Designing an antibody against a heavy-metal-associated domain

The target is a heavy-metal-associated domain protein from Bacillota, and its sequence may represent just one domain of that protein.

Target sequence: MGTITKQYTLEGLCCGNCAAKIKKDVSLLNGVRSADVNTDTALLSLEIDSGWNPDVLSGEITRIAAAHDEDIIVKEALA

The binder is an antibody Fv, starting from these sequences: VH: EVQLVESGGGLVQPGKSLKLSCEASGFTFSDDEDHWVRQAPGRGLESVAYIHDEGSKKKYADAVKGRFTVSRDNAKNLLFLQMNILKSEDTAMYYCAREDGDITYWGQGTMVTVSS VL: DIQMTQSPSSLPASLGDRVTINCQASQDIILSVNWYQQKPGKAPKLLIYYAKELIDGVPSRFSGSGSGRDSSFTISSLESEDIGSYYCQQGFRILLTFGPGTKLEIK

Folding the sequences together gives this model.
């Protein structure tokens, strides 16, 4: 089973409790092995199973972020 | 020890205003999320207001939108609820609640009665 | 907004009974459900957060489970001090919303 690392920018992230909730909800998605949110850089970092559909993953991250802060814009981070 | 203490409740006539306060103590420095939750006598719990990000983000229940304003003073660890144009259906125990991580802490409440 | 429903609304039970309260959210909230106990005249008391995590000092006879839209709260063996009202609450989306409550009564 291979794993890959993905990073997303949570533009507009403004509070530690929002970051903690996003981190926790994302870490519980099926196929996500770990998640971390850096509140200073607004960077979400994931370790995921290689079988994840990129569009499904991006959609779920967007849904979770918006649930905690409607102003967050989720973008895949540049390599 | 963490503590939330509400004040400012009382008996008030319809159409009048009250301002509730909540003083938080024992919390470490953090970006907490604060809520006002009310409970009418014999009824369930209803969120009325939410605030975070040093006051830049606020949300209100439809029943109080336009009449209630939530604010906070992070330097003094105070949370406020300005209640204008009070109605009899606003009669309730008002609790402040603070989310600190995964845990939600509650005050003991302050009673607001709106009656002629 | 996320609506929370809760069943039963009233639950008469005997000491020693296993008691289960069910909660359903109007949309997927993953594990973001809390359970509260409220005694008459008192503030709500958080018992369980994130579906299954017990607050320190909460007796082990209390437990929670569930994910997605469905969750449940169980008292494995009812004690007289457990009477009161119980509420589920979603923490997934602002504003917080609560189930309508379950009044637990001793027969």
């Amino acid at each position: 089973m291979g794993t890959i690392t993905k990073q997303y920018t949570l533009e507009g992230l403004c509070c530690g409790n929002c970051a903690a909730k996003i981190k926790k909800d994302v870490s519980l998605l099926n196929g996500v092995r770990s998640a971390d949110v850096n509140t200073d850089t607004a960077l979400l970092s994931l370790e995921i199973d290689s079988g994840w559909n990129p569009d499904v993953l991006s959609g779920e991250i967007t849904r979770i972020a918006a649930a905690h802060d409607e102003d967050i814009i989720v973008k895949e981070a540049l390599a | 020890e963490v503590q939330l203490v509400e004040s400012g409740g009382g008996l008030v006539q319809p159409g009048k205003s009250l301002k509730l306060s909540c003083e938080a103590s024992g919390f470490t420095f953090s970006d907490d999320e604060d809520h006002w939750v009310r409970q009418a006598p014999g009824r369930g719990l209803e969120s009325v207001a939410y605030i975070h990000d040093e006051g830049s983000k606020k949300k209100y229940a439809d029943a109080v939108k336009g009449r209630f304003t939530v604010s906070r003073d992070n330097a003094k660890n105070l949370l406020f609820l300005q209640m204008n144009i009070l109605k009899s259906e606003d009669t309730a125990m008002y609790y402040c609640a603070r989310e600190d991580g995964d845990i939600t802490y509650w005050g003991q409440g302050t009673m607001v009665t709106v009656s002629s | 907004d996320i609506q929370m429903t809760q069943s039963p609304s009233s639950l008469p039970a005997s000491l020693g009974d296993r008691v289960t309260i069910n909660c359903q959210a109007s949309q997927d909230i993953i594990l973001s459900v809390n359970w509260y106990q409220q005694k008459p005249g008192k503030a709500p008391k958080l018992l369980i957060y994130y579906a299954k995590e017990l607050i320190d000092g909460v007796p082990s006879r209390f437990s929670g489970s569930g994910s997605g839209r469905d969750s449940s709260f169980t008292i494995s063996s009812l004690e007289s001090e457990d009477i009161g009202s119980y509420y589920c609450q979603q923490g997934f989306r602002i504003l917080l919303t609560f189930g309508p409550g379950t009044k637990l009564e001793i027969k």

The site combines helical stretches, from Gly16 to Leu28 and Arg63 to His68, with the loop residues Cys14, Cys15, Asp69 and Glu70. Binder residues are marked HC (heavy chain) or LC (light chain), unmarked residues are the target's, and numbering runs sequentially along each chain. All structures and outcomes here are computed predictions, and none was measured.

Problem: What does HC Asp100→Asn, in CDR-H3, do to the starting design?

Solution: The prediction is about level, and the starting design stays. The aspartate only grazes Asn17 and the asparagine has no lasting contact, so this charge seems to matter little.

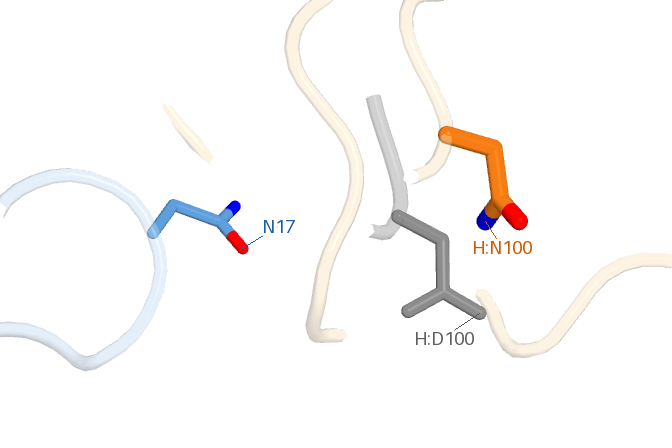
HC Asp100→Asn near Asn17, with the old side chain gray, the new one orange and target residues blue. Only one of the repeated predictions is pictured each time, with dashes for its possible hydrogen bonds; a bond that most other predictions lack is treated as absent in the text.

Problem: How does LC Arg93→Leu, in CDR-L3, fare?

Solution: It is far inferior by the score and is dropped. The arginine rests against Ala67, whereas with leucine the model cannot place the antibody reliably. That single contact does not explain so large a loss.

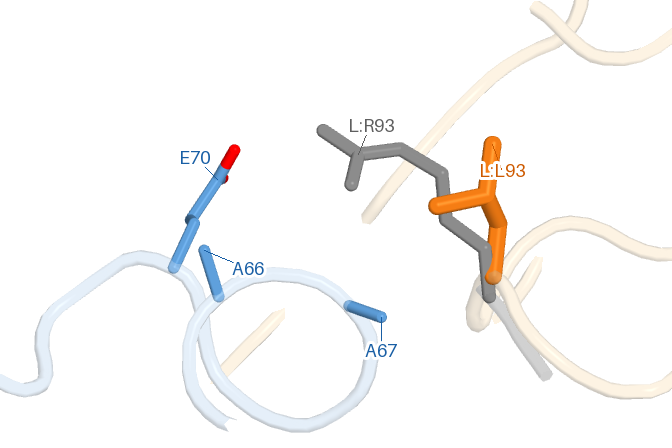
LC Arg93→Leu with the target's Ala66, Ala67 and Glu70.

Problem: What follows from combining HC Asp53→Asn (CDR-H2), LC Tyr50→Phe (CDR-L2) and LC Phe92→Tyr (CDR-L3)?

Solution: The variant is far less likely to bind, by the model, and is discarded. Originally HC Asp53 touches Cys14, LC Tyr50 hydrogen-bonds to Asp25, and LC Phe92 lies against Asp25, Ile64 and Ala67. Afterwards no dependable arrangement emerges, and the trial cannot tell us which mutation is responsible.

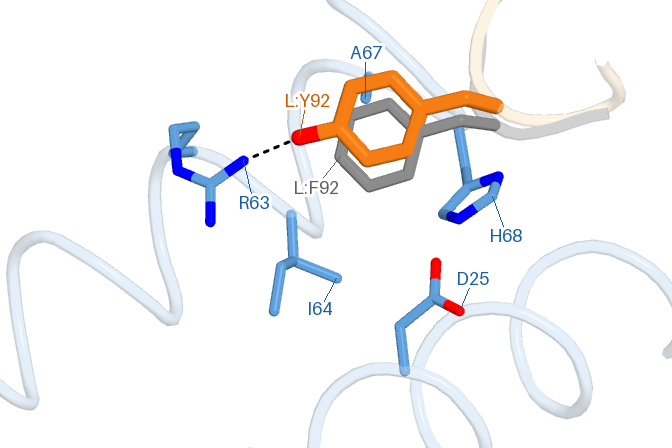
LC Phe92→Tyr with the target's Asp25, Arg63, Ile64, Ala67 and His68.

Problem: What about LC Leu96→Tyr, in CDR-L3?

Solution: It comes out ahead in the prediction and becomes the best design so far. Leucine makes no consistent contact, while tyrosine hydrogen-bonds to Lys21. Its longer reach and hydroxyl probably put an idle position to work.

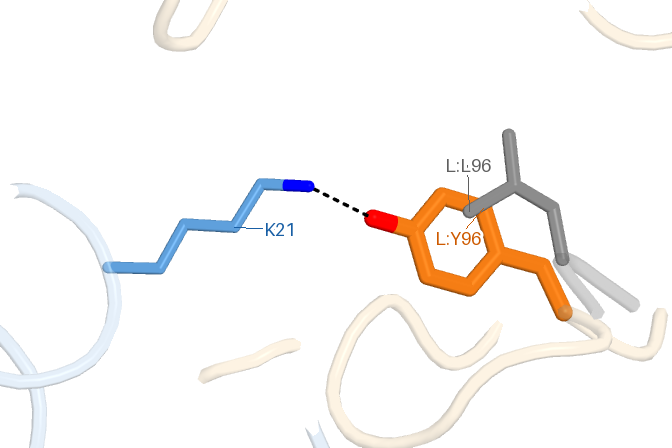
LC Leu96→Tyr beside the target's Lys21.

Problem: How does the design respond to HC Lys57→Val, in CDR-H2?

Solution: It falls far behind in the prediction, so lysine stays. Lysine lies against Cys14 and forms salt bridges with Asp69 and Asp71; with valine, the placement becomes uncertain. This acidic loop appears to need a long, positively charged partner.

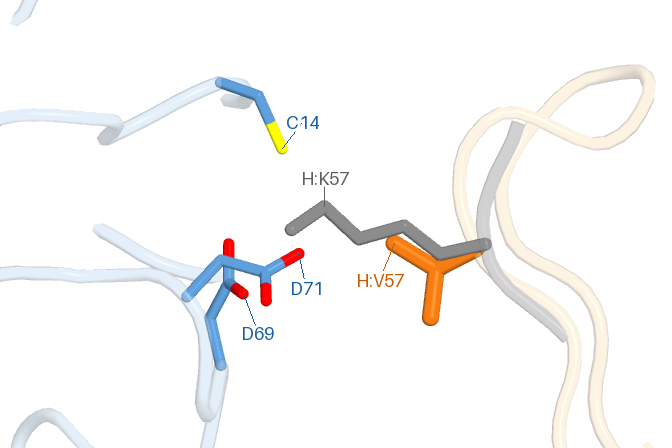
HC Lys57→Val near Cys14, Asp69 and Asp71, with the variant laid onto the earlier design's pose.

Problem: What happens with HC Asp102→Ile (CDR-H3) and LC Ser32→Gln (CDR-L1)?

Solution: The pair is inferior by the score and is left out. Glutamine keeps the serine's hydrogen bond to Asp25, but isoleucine cannot replace the aspartate's salt bridge with Lys24. LC Gln27 gains a bond to Arg63, while LC Leu31 loses its hold on Leu28. The missing charge pair is a plausible cause, though it is not isolated.

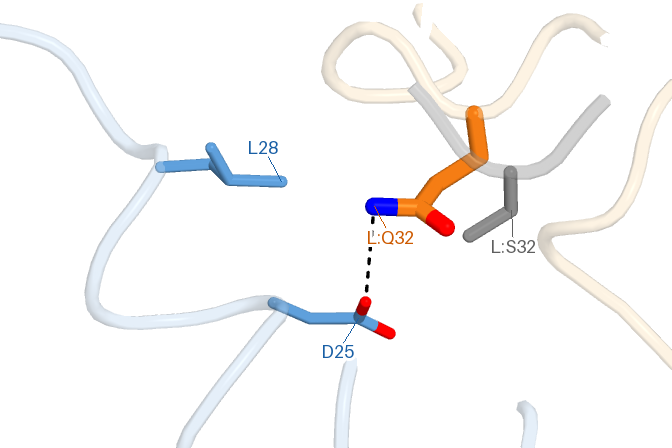
LC Ser32→Gln with the target's Asp25 and Leu28.

Problem: Where do LC Ser32→His and LC Phe92→Val lead?

Solution: By the model, this variant is more likely to bind, making it the best design so far. Histidine keeps the bond to Asp25, adds one to His68 and nestles against Lys21. Valine gives up the phenylalanine's contacts with Asp25, Arg63 and Ile64, settling against Ala67 and His68. The antibody shifts, and the LC Gly91 backbone bonds to Lys21 as HC Glu33 loses its salt bridge there. Shrinking one side chain may make room for the other, but the credit belongs to the pair.

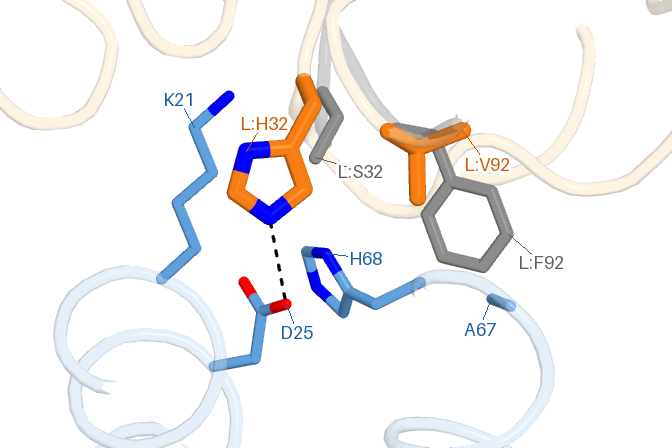
LC Phe92→Val and LC Ser32→His with Lys21, Asp25, Ala67 and His68, the old binder laid onto the new pose.

Problem: What is the effect of HC Glu99→Gly (CDR-H3), LC Tyr50→Pro and LC Val92→Ser?

Solution: The result is far inferior by the score, and none is kept. Glycine forfeits the glutamate's contacts with Asn17 and salt bridge with Lys21. Proline offers a backbone bond to Lys24 but loses the tyrosine's contacts with Asp25 and Leu28. Serine bonds to Ala67 and His68 where valine packed, apparently too little compensation.

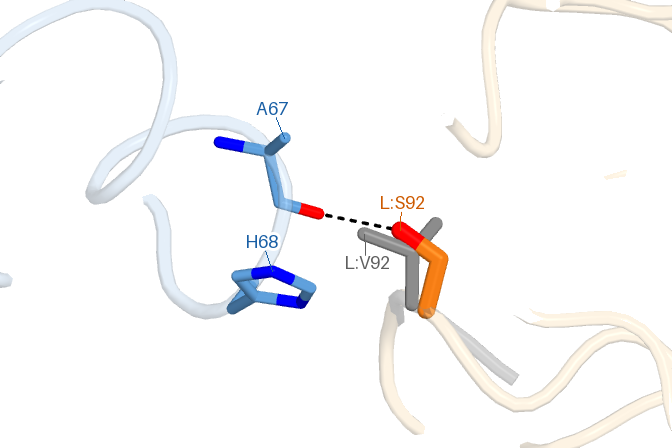
LC Val92→Ser with the target's Ala67 and His68.

Problem: How do LC Tyr50→Ala and LC Val92→Pro compare with the best design so far?

Solution: They come out far behind in the prediction and are rejected. The model finds no trustworthy placement. Alanine lacks the ring that covered Lys24 and Leu28, and proline may distort the loop beside Ala67 and His68; either could contribute.

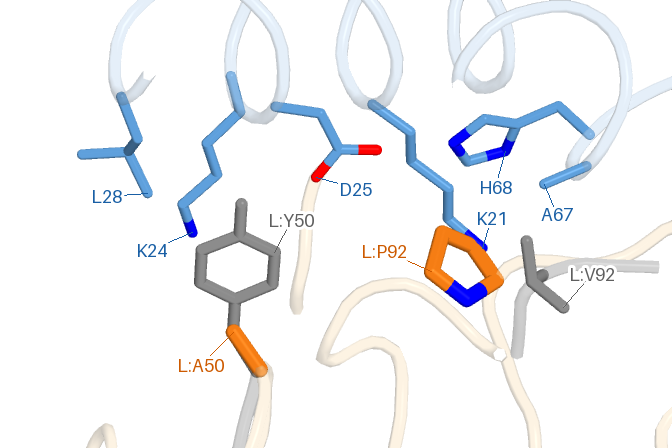
LC Val92→Pro and LC Tyr50→Ala near Lys21, Lys24, Asp25, Leu28, Ala67 and His68, with the variant laid onto the earlier design's pose.

Problem: What does HC Gly101→Asp, in CDR-H3, bring?

Solution: The score is essentially unchanged, and glycine stays. Aspartate preserves the backbone bond to Asn17 and adds a salt bridge with Lys24, which HC Asp102 already engages. Extra charge pairing may bring little when the partner is already served.

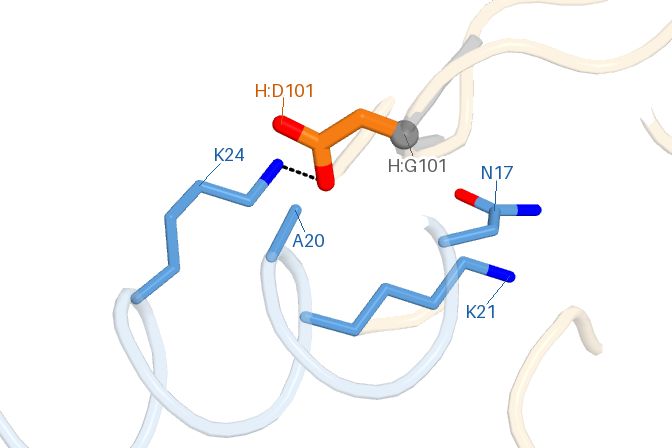
HC Gly101→Asp with the target's Asn17, Ala20, Lys21 and Lys24.

Problem: And LC Tyr50→Phe together with LC Val92→His?

Solution: This design is far less likely to bind, by the model, and is set aside. Phenylalanine still meets Lys24 but loses Leu28 and, lacking a hydroxyl, the bond to Asp25. Histidine keeps only the valine's contact with Ala67. LC Asp28 also loses Arg63 and LC Ile30 leaves Ile64 and Ala67, suggesting a wider loosening.

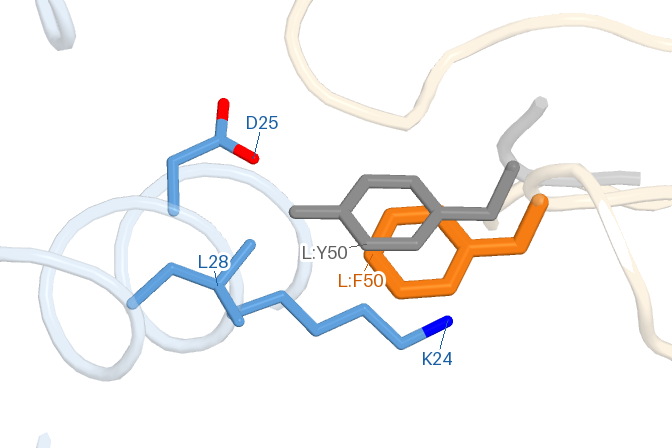
LC Tyr50→Phe with the target's Lys24, Asp25 and Leu28.

Problem: What comes of HC Gly101→Ser, LC Leu31→Tyr (CDR-L1) and LC Ile94→Gln (CDR-L3)?

Solution: The combination is superior by the score and is carried forward. Serine retains the backbone bond to Asn17 and adds hydrogen bonds to Lys24. Tyrosine rests on Leu28, which the leucine only skimmed, and glutamine brushes Cys14 from a previously idle position. LC Tyr96 loses its bond to Lys21. The new hydrogen bonds and broader ring may both help, but their shares are unknown.

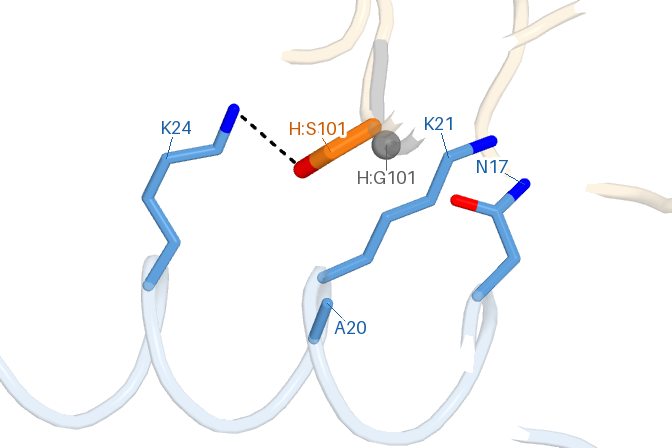
HC Gly101→Ser with the target's Asn17, Ala20, Lys21 and Lys24.

Problem: What does LC Ile55→Val, in CDR-L2, change?

Solution: The designs roughly tie in the prediction, so isoleucine remains. Neither side chain engages the target, which probably explains the indifference.

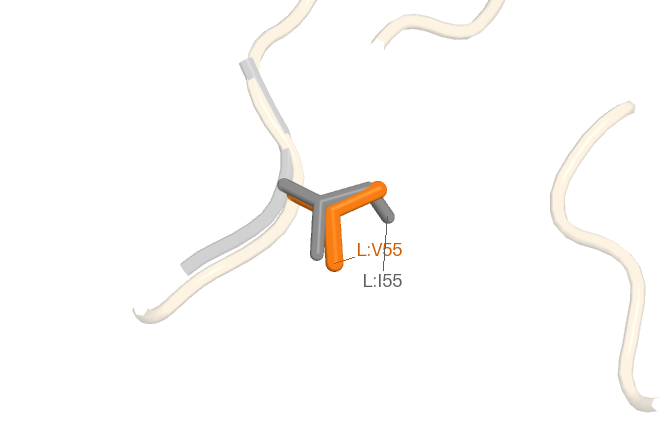
LC Ile55→Val, with no target residue close enough to be drawn.

Problem: How do HC Asp100→Ser and LC Tyr50→Gln perform?

Solution: Far behind in the prediction, they are not adopted. Serine grazes Asn17 just as aspartate did. Glutamine only skims Lys24, losing Asp25 and Leu28, and HC Ser101 also lets go of Lys24. Since HC position 100 tolerated asparagine, the missing tyrosine is the likelier cause.

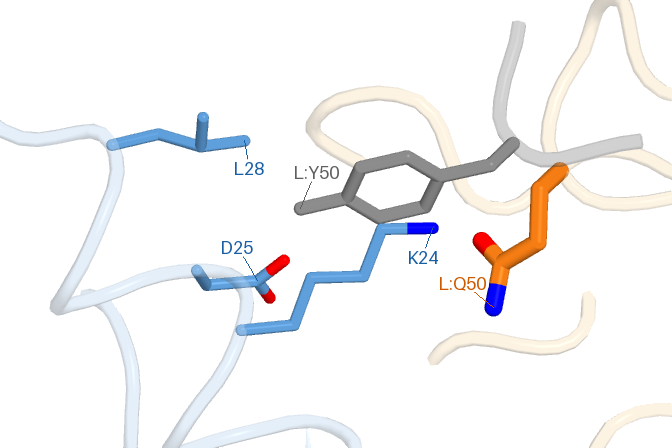
LC Tyr50→Gln with the target's Lys24, Asp25 and Leu28.

Problem: What results from LC Arg93→Ile and LC Leu95→Phe, both in CDR-L3?

Solution: The variant is about as likely to bind, by the model, and is not kept. By now the arginine bonds to the Ala67 backbone and pairs with Glu70, while isoleucine merely brushes Ala67 and His68. LC position 95 stays out of contact. The contacts do not explain why this is tolerated when leucine at LC position 93 was not, though the surrounding design has changed.

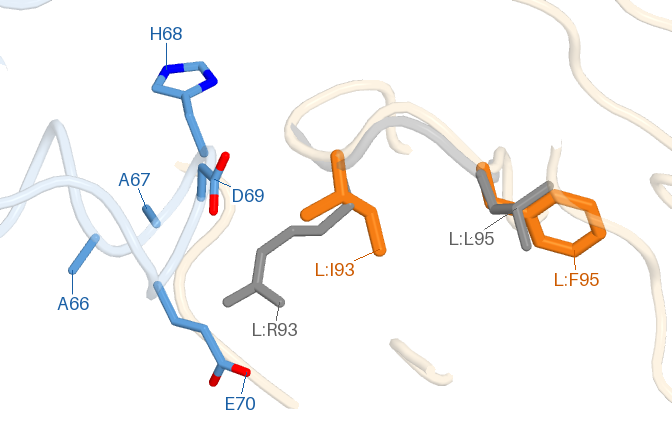
LC Arg93→Ile and LC Leu95→Phe near Ala66, Ala67, His68, Asp69 and Glu70.

The best design overall carries HC Gly101→Ser with LC Leu31→Tyr, Ser32→His, Phe92→Val, Ile94→Gln and Leu96→Tyr. It is far superior to the start by the score, and its interface is predicted with confidence.

Final sequences: VH: EVQLVESGGGLVQPGKSLKLSCEASGFTFSDDEDHWVRQAPGRGLESVAYIHDEGSKKKYADAVKGRFTVSRDNAKNLLFLQMNILKSEDTAMYYCAREDSDITYWGQGTMVTVSS VL: DIQMTQSPSSLPASLGDRVTINCQASQDIIYHVNWYQQKPGKAPKLLIYYAKELIDGVPSRFSGSGSGRDSSFTISSLESEDIGSYYCQQGVRQLYTFGPGTKLEIK

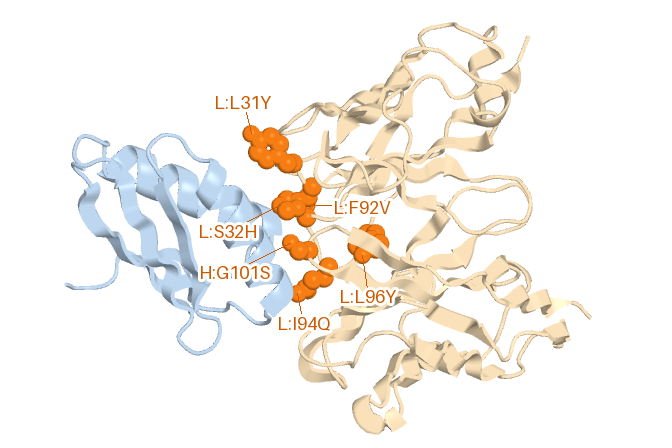
The whole final complex, with the target pale blue, the binder pale orange and side chains that differ from the start as orange spheres.

What, then, does this target want? The predictions favor complementary charges: HC Lys57 at Asp69, and acidic HC Glu99, HC Asp102 and LC Asp28 at Lys21, Lys24 and Arg63. They favor rings that both pack and hydrogen-bond around Asp25, namely LC Tyr50 and LC His32, the latter paired with a compact LC Val92 against Ala67 and His68. A small polar HC Ser101 at Lys24 and an aromatic LC Tyr31 over Leu28 are favored as part of a combination. LC Tyr96 helps on arrival, although its bond does not persist.

The predictions argue against valine at HC position 57 and against replacing LC Tyr50: every variant lacking that tyrosine falls far behind, though each carries other mutations too. Replacing LC Arg93 is risky and seems to depend on context, while another acid at HC position 101 offers no predicted gain.